Swap-by-swap notes on a nanobody against a DUF306 domain-containing protein

The target is a DUF306 domain-containing protein from Weeksellaceae, and the binder is a nanobody (VHH) of 112 residues.

Target sequence: MKKLFYITSIGILAAVSSCTSTANLGNVSKIGTQQPTLSNTRWEVMDNLQTNAKPYISFDPEKGMSGNAGCNKIFSQDIIIQSKQGDFSIKQIGSTRMACPSMDMKIEGNFIKILESADKYVVVKNTLELYKGNMLLMKFQKAN

Starting binder, the first baseline: EVQLVESGGGLVQAGGSLRLSCVASGIELGDYPMAWYRQPPGNERDWVATIGFFIISYADSVKGRFTVSRDNAKNTLYLQMNSLEPEDTATYYCWDGNHDIWGQGTLVTVSS

Modelled complex:
């Protein structure tokens, strides 16, 4: 059962003087607000397509980002993730360089490009969302 | 040179439908996320829908009424708008997130 983030409205409403919108504007209204940390978490891509590959990312406080882009492993230590305003930046993503089927390489290319493009994140329960500005780039489900 | 050109806007009665097109030139549309935004008169530009390799998503206000799609053979992004309401009146823009490029917009006016 989903619990709405319609919590403690008093403390935040002062910053929204012209709001005619409702709490159901979804997660876009949470961009740039305080978020849970990503340290020691693992996230698999959510998609509604029936694909064979499930890219994922994991965050380690000392080792940085690691994961799999569908075929090749990926990693980066050039990450900035700040929970105060939901800042998200991953740069210089390295990968293993196995030759993979063309669909897997297409998935890898898109996954890496999206990770490098994101500048904000939002977490609601077990869902991680990556944004560039107000544009939702990708959703993840928390994994073990 | 990369250009995005929106078309398909116009005047329509409430309850009606329109299909917007966004034709890209100077690039091939890939699978990188693209989006539709709209700017109601006198207001800021609001996100409407996103289509990408891993995701298709909509603003709550248009979910179930609008459908975004992309035809790479025609290098075109589409927005099918059904059950239009006066509140949908806006200039609609497409955005290519890969190159951070906007189209010029197409005006949609929904009359009651």
């Amino acid at each position: 059962m989903k619990k709405l983030f319609y919590i403690t409205s008093i403390g935040i409403l002062a910053a929204v003087s012209s709001c005619t919108s409702t709490a159901n504007l979804g997660n876009v209204s949470k961009i740039g607000t305080q978020q849970p940390t990503l340290s020691n978490t693992r996230w698999e891509v959510m998609d509604n397509l029936q694909t064979n590959a499930k890219p994922y990312i994991s965050f380690d406080p000392e080792k940085g980002m690691s994961g799999n882009a569908g075929c090749n492993k990926i990693f980066s230590q050039d990450i900035i993730i700040q929970s105060k305003q939901g800042d998200f930046s991953i740069k210089q993503i390295g990968s293993t360089r196995m030759a993979c089927p063309s669909m897997d390489m297409k998935i890898e290319g898109n996954f890496i490009k999206i990770l490098e493009s994101a500048d904000k994140y939002v977490v609601v329960k077990n869902t991680l969302e990556l944004y560039k500005g107000n544009m939702l780039l990708m959703k993840f489900q928390k994994a073990n | 040179e990369v250009q995005l050109v929106e078309s398909g806007g116009g005047l329509v009665q409430a309850g009606g439908s329109l299909r917007l097109s966004c034709v890209a030139s100077g690039i091939e549309l890939g699978d990188y996320p693209m989006a539709w935004y709209r700017q109601p008169p006198g207001n800021e530009r609001d996100w409407v829908a996103t289509i990408g390799f891993f995701i298709i998503s909509y603003a709550d206000s248009v979910k179930g009424r609008f459908t975004v799609s992309r035809d790479n053979a025609k290098n075109t992004l589409y927005l099918q708008m059904n059950s239009l309401e006066p509140e949908d009146t806006a200039t609609y823009y497409c955005w290519d997130g890969n190159h951070d490029i906007w189209g010029q917009g197409t005006l949609v006016t929904v009359s009651s």

Numbering runs sequentially along each chain. The structures and the outcomes here are all computed, not measured: each swap's effect is inferred from how a structure prediction model rates the interface.

The site on the target combines a helix (Lys106, Ile107, Asn110, Phe111, Lys113, Ile114, Ser117) with neighboring strands (Lys132, Met135 to Lys139). It is largely greasy, with lysines around it. In the starting model, the binder's CDR2 does much of the work: Phe53 lies against the helix, Phe54 reaches between helix and strands, and Ile55 covers Leu136, Met138 and Lys139. From CDR1, Asp31 forms a salt bridge with the target's Lys106, Tyr32 sits on Lys113, Ile114 and Ser117, and Pro33 touches Ile114, Met135 and Leu137. From CDR3, Trp95 rests on Met135.

1. The first mutant carries Tyr32 to His in CDR1 and Phe54 to Leu in CDR2. As long as both are included, the binder is predicted to underperform the baseline by a large margin, so the baseline stays. Tyr32 had packing and a hydrogen bond to the target's Ser117, and Phe54 had a broad contact running from Val45 to Met138. The mutant has no reliable modelled placement. Both new side chains are smaller, which probably leaves the greasy surface less well filled, but the pair can't be separated here.

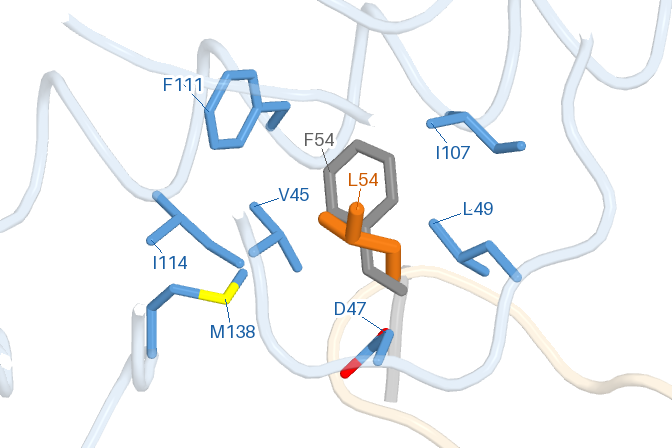
Close-up of Phe54 to Leu, old side chain gray and new one orange, with the target's Val45, Asp47, Leu49, Ile107, Phe111, Ile114 and Met138 in blue. Each close-up shows one of several predicted models, with close polar atoms joined by dashes; the text follows the consensus of the predictions, so the two can differ.

2. Next, two CDR2 swaps: Thr50 to Val and Ile55 to Asp. Together they are predicted to hurt binding badly, and the baseline is kept. Thr50 made only slight contact with the target's Met135 and Leu136, while Ile55 lay on Leu136, Met138 and Lys139. The model can't settle on a pose for the mutant. A likely reason is that Asp puts a negative charge on a mostly greasy patch, though Val50 isn't ruled out.

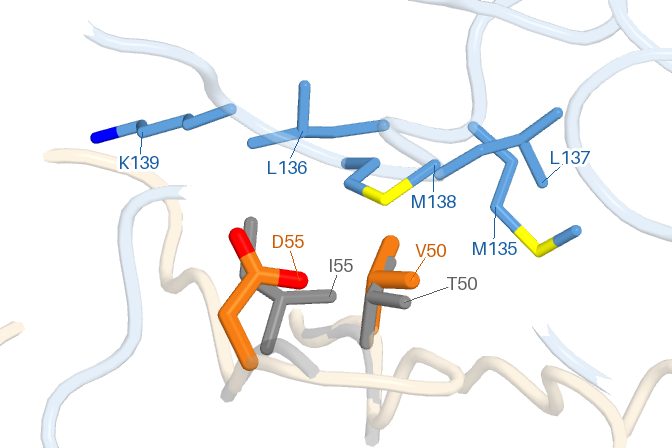
Close-up of Ile55 to Asp and Thr50 to Val, laid onto the earlier design's pose, with the target's Met135, Leu136, Leu137, Met138 and Lys139.

3. This mutant has three swaps: Pro33 to Thr (CDR1), Gly52 to Asn (CDR2) and Asn98 to Gln (CDR3). When they are introduced into the baseline, predicted binding to the target improves greatly, and all three carry forward. Thr33 keeps only Met135 of Pro33's contacts. Gly52 had no steady contact, whereas Asn52 packs on the target's Ile114 and its side chain hydrogen-bonds to the backbone of Leu137. Residue 98 still only grazes Lys113. The pose also shifts, bringing the binder's Trp47 onto Asn134 and Met135 and Tyr32's backbone into a hydrogen bond with Asn110. Asn52's new bond plausibly contributes, but the trio is not separated.

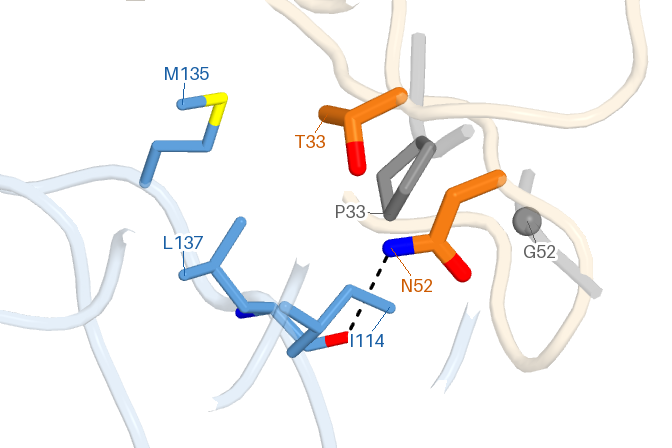
Close-up of Pro33 to Thr and Gly52 to Asn, with the target's Ile114, Met135 and Leu137.

4. Now Phe54 to Val and Ile56 to Val in CDR2, plus Trp95 to Tyr in CDR3. As long as these three are included, the binder is expected to fall far behind the baseline, which stays. Phe54 covered the target's Leu49, Ile107, Asn110, Phe111, Ile114 and Met138; Trp95 packed on Lys132 and Met135; Ile56 made only marginal contact with Asn24. No dependable pose remains. All three swaps trim hydrophobic bulk, which may be the trouble, but the share of each is unknown.

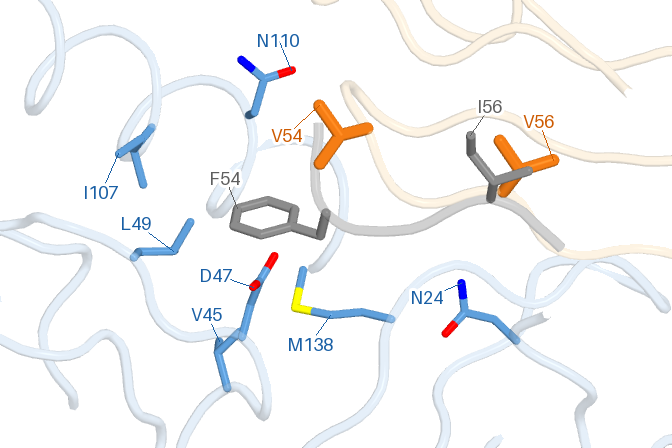
Close-up of Phe54 to Val and Ile56 to Val, laid onto the earlier design's pose, with the target's Asn24, Val45, Asp47, Leu49, Ile107, Asn110 and Met138.

5. A single swap in CDR2: Asn52 to Gln. The change is predicted to hurt binding severely, and the baseline keeps Asn52. Asn52 packs on the target's Ile114 and uses its side chain to hydrogen-bond to Leu137's backbone. Gln has the same amide group on a longer chain, yet the modelled complex loses its definition. The extra length probably doesn't fit here.

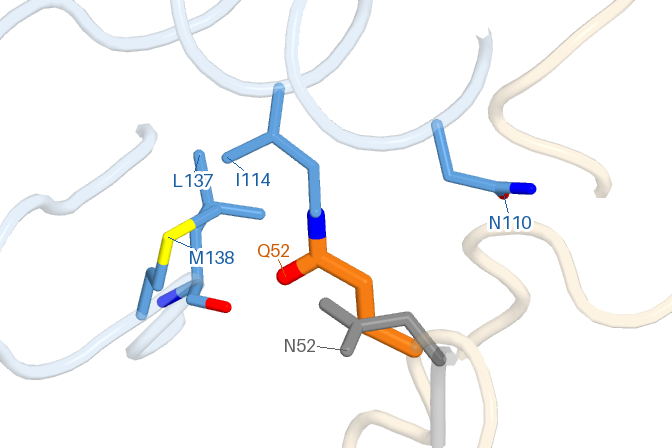
Close-up of Asn52 to Gln, laid onto the earlier design's pose, with the target's Asn110, Ile114, Leu137 and Met138.

6. Phe54 to Leu again, this time alone. When it is introduced into the baseline, predicted binding declines steeply, and Phe54 stays. Phe54 touches six target residues, from Leu49 through the helix to Met138, and with Leu the model gives no trustworthy placement. Leu is still greasy, so the loss likely comes from the missing size of the aromatic ring.

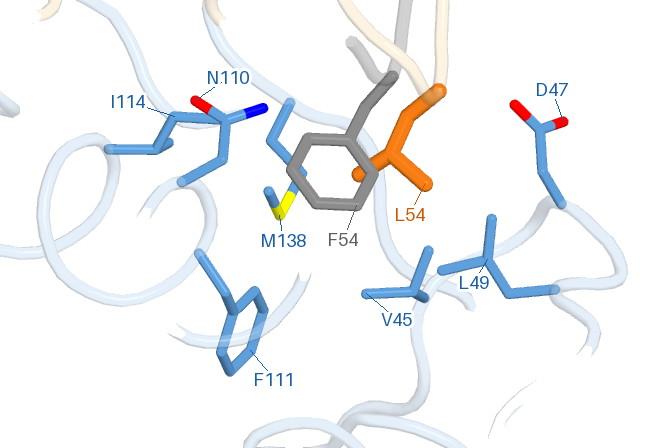
Close-up of Phe54 to Leu, with the target's Val45, Asp47, Leu49, Asn110, Phe111, Ile114 and Met138.

7. Ser57 to Thr, at the end of CDR2. As long as it is included, the binder is predicted to underperform the baseline, so Ser57 stays. Ser57 packs on the target's Leu136 and its side chain hydrogen-bonds to that residue's backbone. Thr57 keeps the packing but loses the bond. Thr also has a hydroxyl, so its extra methyl may be what gets in the way.

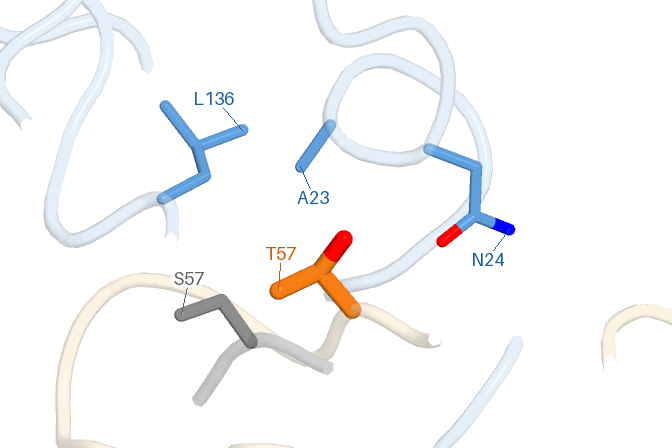
Close-up of Ser57 to Thr, with the target's Ala23, Asn24 and Leu136.

8. Three swaps together: Tyr32 to Leu, Asn52 to Leu and Ser57 to Gly. The combined change is predicted to hurt binding very badly, and none is kept. In the baseline, all three side chains hydrogen-bond to the target: Tyr32 to Lys113's backbone and to Ser117, Asn52 to Leu137's backbone, Ser57 to Leu136's backbone. Neither Leu nor Gly has a side chain that can do this, a plausible reason the pose is lost, though no single swap can be blamed.

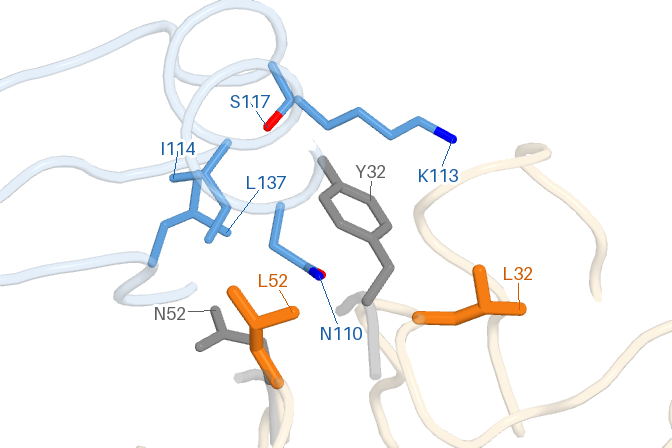
Close-up of Tyr32 to Leu and Asn52 to Leu, laid onto the earlier design's pose, with the target's Asn110, Lys113, Ile114, Ser117 and Leu137.

9. Two CDR2 swaps: Asn52 to Val and Ile56 to Met. When they are introduced into the baseline, predicted binding drops sharply, and the baseline holds. Asn52 had its bond to Leu137's backbone and its packing on Ile114; Ile56 only brushed the target's Asn24. The mutant has no convincing pose. Val can't replace the amide's hydrogen bond, the likelier cause given how little Ile56 touched.

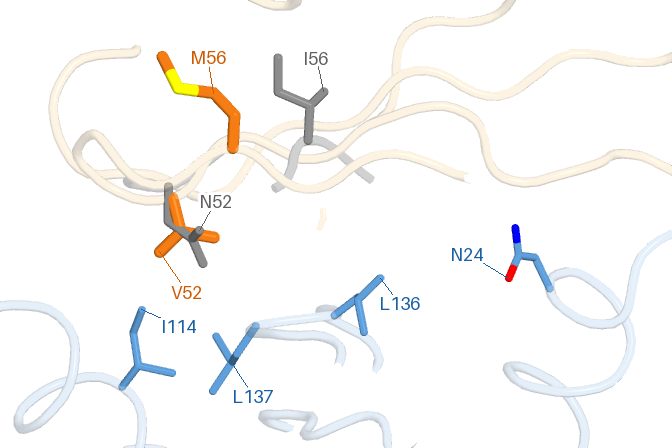
Close-up of Asn52 to Val and Ile56 to Met, with the target's Asn24, Ile114, Leu136 and Leu137.

10. Tyr32 to Arg in CDR1 with Phe53 to Met in CDR2. As long as both are included, the binder is predicted to trail the baseline, which stays. Arg32 has little more than a glancing contact with Asn110, where Tyr32 also packed on Lys113 and Ile114. Met53 keeps Lys106, Ile107 and Asn110 but loses Leu49 and Met103. A positive charge close to the target's lysines is probably unwelcome, though Met53 may share the cost.

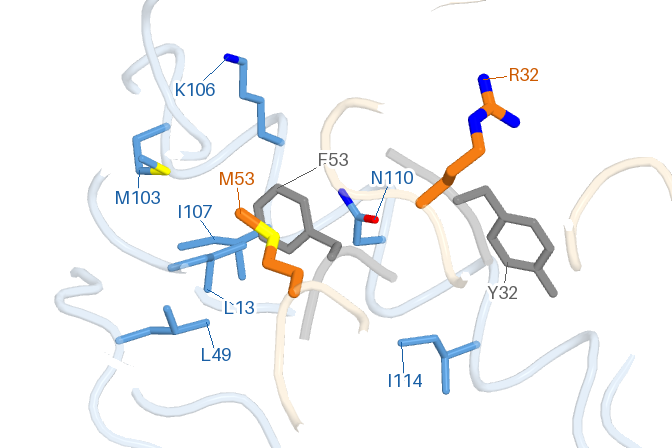
Close-up of Phe53 to Met and Tyr32 to Arg, with the target's Leu13, Leu49, Met103, Lys106, Ile107, Asn110 and Ile114.

11. Ser57 to Asn. This change is predicted to hurt binding, and Ser57 remains. Asn57 still packs on the target's Leu136 but loses the side-chain bond to its backbone. The binder's Phe54 picks up Val45, which doesn't make up the difference. Asn is polar but larger than Ser, so size is again a reasonable suspect.

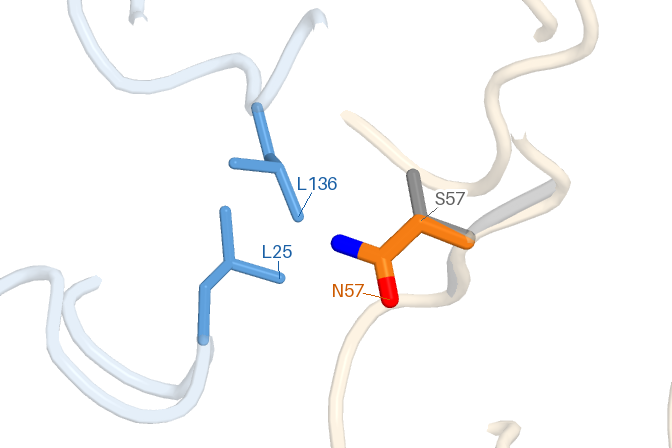
Close-up of Ser57 to Asn, the old binder laid onto the new pose, with the target's Leu25 and Leu136.

12. Phe53 to Tyr. When it is introduced into the baseline, predicted binding holds about steady, so Phe53 stays by default. Tyr53 keeps the target's Leu49, Met103, Ile107 and Asn110 and loses only the packing on Lys106. The two side chains share the same ring, which probably explains the small effect.

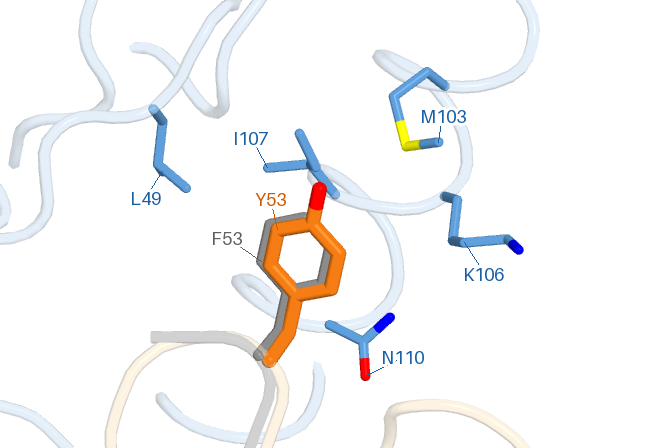
Close-up of Phe53 to Tyr, with the target's Leu49, Met103, Lys106, Ile107 and Asn110.

13. Tyr32 to Phe. With this swap, the binder is predicted to track the baseline closely, and Tyr32 is retained. Phe32 keeps the packing on the target's Lys113 and Ile114 but loses every hydrogen bond Tyr32 made, including those to Ser117 and Lys113's backbone. The greasy ring therefore seems to matter more than the hydroxyl.

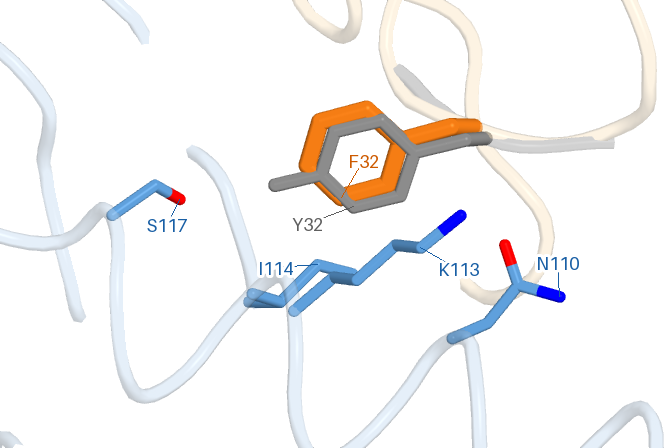
Close-up of Tyr32 to Phe, with the target's Asn110, Lys113, Ile114 and Ser117.

14. Tyr32 to His and Thr33 to Gly in CDR1, with Ile56 to Arg in CDR2. Together they are predicted to hurt binding, and the baseline is unchanged. His32 just touches Asn110, Gly33 gives up Met135, and Arg56 has no lasting contact with the target. His is smaller and more polar than Tyr, which may weaken the packing on the helix, but the three effects are mixed.

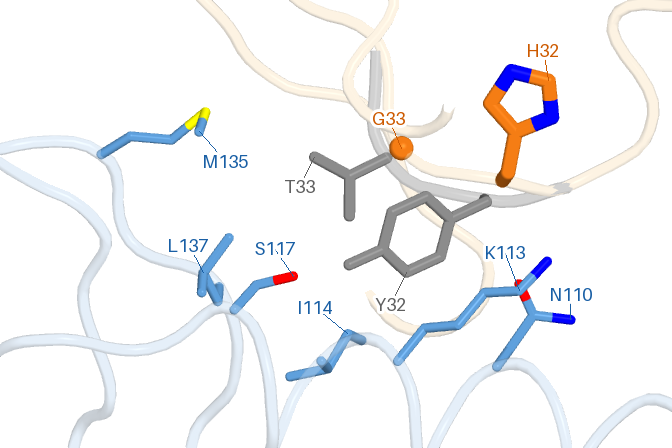
Close-up of Tyr32 to His and Thr33 to Gly, with the target's Asn110, Lys113, Ile114, Ser117, Met135 and Leu137.

15. Phe53 to Leu and Ser57 to Ala, both in CDR2. When they are introduced into the baseline, predicted binding improves, and both carry forward. Leu53 keeps the target's Lys106, Ile107 and Asn110 while dropping Leu49 and Met103. Ala57 loses Ser57's hydrogen bond but packs on Asn24 as well as Leu136, and the binder's Thr50 now makes a side-chain bond to Leu136's backbone. That replacement bond may offset the lost one; which swap helps more is unresolved.

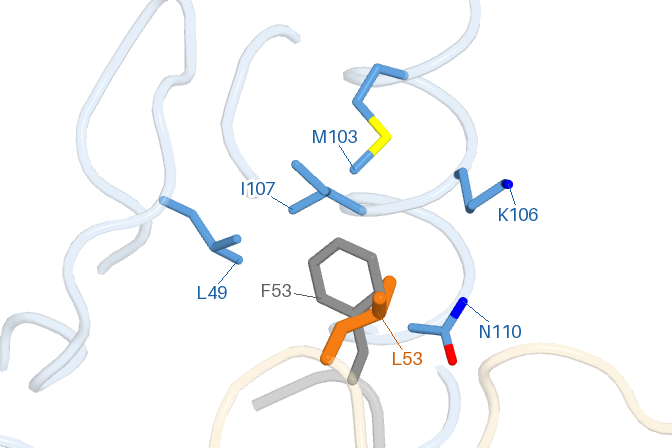
Close-up of Phe53 to Leu, with the target's Leu49, Met103, Lys106, Ile107 and Asn110.

16. Ala35 to Ser in CDR1 and Phe54 to Leu in CDR2. As long as both are included, the binder is predicted to stay level with the baseline, so neither is adopted. Residue 35 makes faint contact with Met135 either way. Leu54 loses Ile107 and Ile114 but keeps Val45, Leu49, Asn110, Phe111 and Met138. Backbone bonds to Asn110 appear from Asp31 and Leu53, while Tyr32's disappears. Leu54 alone was far more costly in the earlier baseline, and the contacts don't settle why it is tolerated here.

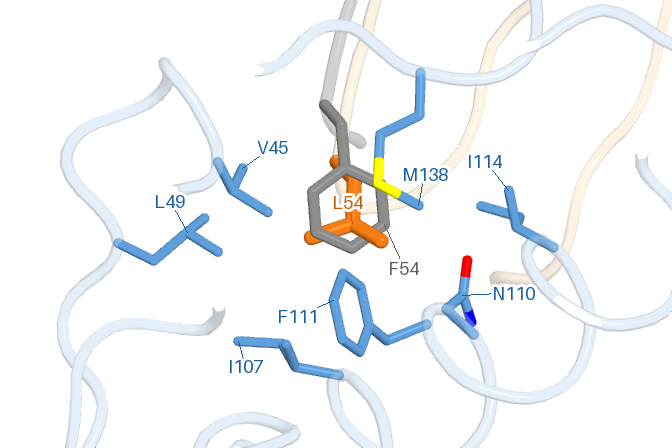
Close-up of Phe54 to Leu, with the target's Val45, Leu49, Ile107, Asn110, Phe111, Ile114 and Met138.

17. Asp31 to Gln in CDR1. The change is predicted to help binding, and Gln31 joins the baseline. Asp31 packed on the target's Lys106 and formed a salt bridge with it. Gln31 gives that up, and its backbone hydrogen-bonds to Asn110 in place of Tyr32's. The binder's Trp47 and Tyr58 also gain contacts with Gly26. Perhaps the exposed salt bridge was worth little, but the contacts alone don't prove it.

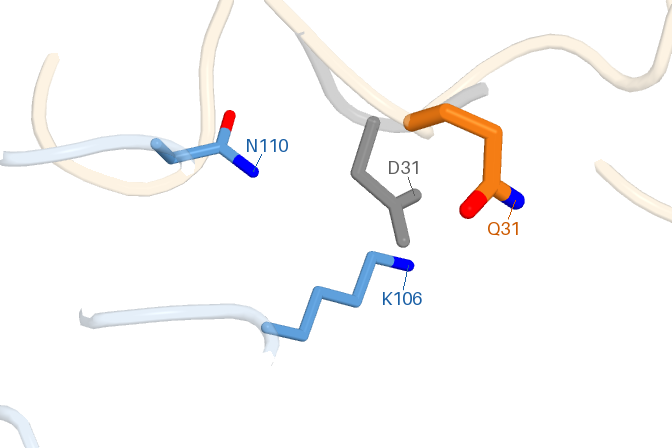
Close-up of Asp31 to Gln, with the target's Lys106 and Asn110.

The overall best is therefore this last mutant, which combines Gln31, Thr33, Asn52, Leu53, Ala57 and Gln98. It is predicted to be far better than the starting binder, with a confidently modelled interface.

Final binder: EVQLVESGGGLVQAGGSLRLSCVASGIELGQYTMAWYRQPPGNERDWVATINLFIIAYADSVKGRFTVSRDNAKNTLYLQMNSLEPEDTATYYCWDGQHDIWGQGTLVTVSS

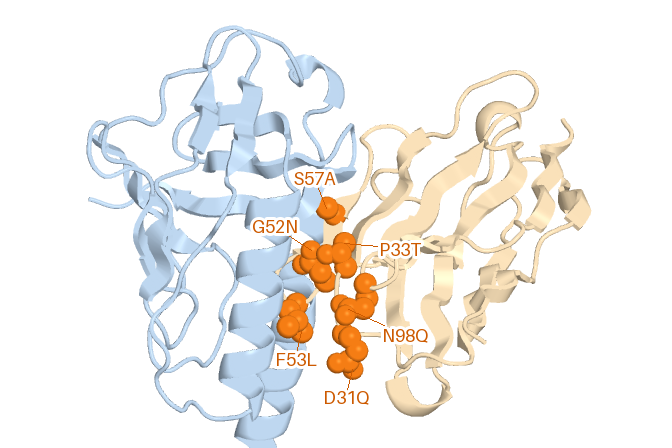
The whole final complex, target pale blue and binder pale orange, with the side chains that differ from the start as orange spheres.

What does this target want from a binder? The predictions favor a greasy CDR2 wedged between helix and strands. Position 54 carries much of that and is best kept as Phe: Leu alone fails in one baseline and is tolerated, alongside Ser35, in a later one. Position 53 is more forgiving, with Phe, Tyr and Leu all workable. Ile55 belongs on the strands, and an acidic residue there looks risky, though Asp was tried only alongside Val50.

Position 52 wants Asn, short enough to fit and able to bond to Leu137's backbone. Gln fails alone, and Val and Leu appear only in failing combinations. Position 57 favors something small: Thr and Asn both cost binding, while Ala sits in an improved pair. Position 32 wants a large, greasy ring, Tyr or Phe; His, Arg and Leu all appear in weaker mutants, but never alone. Trp95 is worth keeping on Met135, with the caution that Tyr was tested only in a trio. At position 31, neutral Gln is predicted to beat Asp, so a visible salt bridge is no guarantee of a better binder.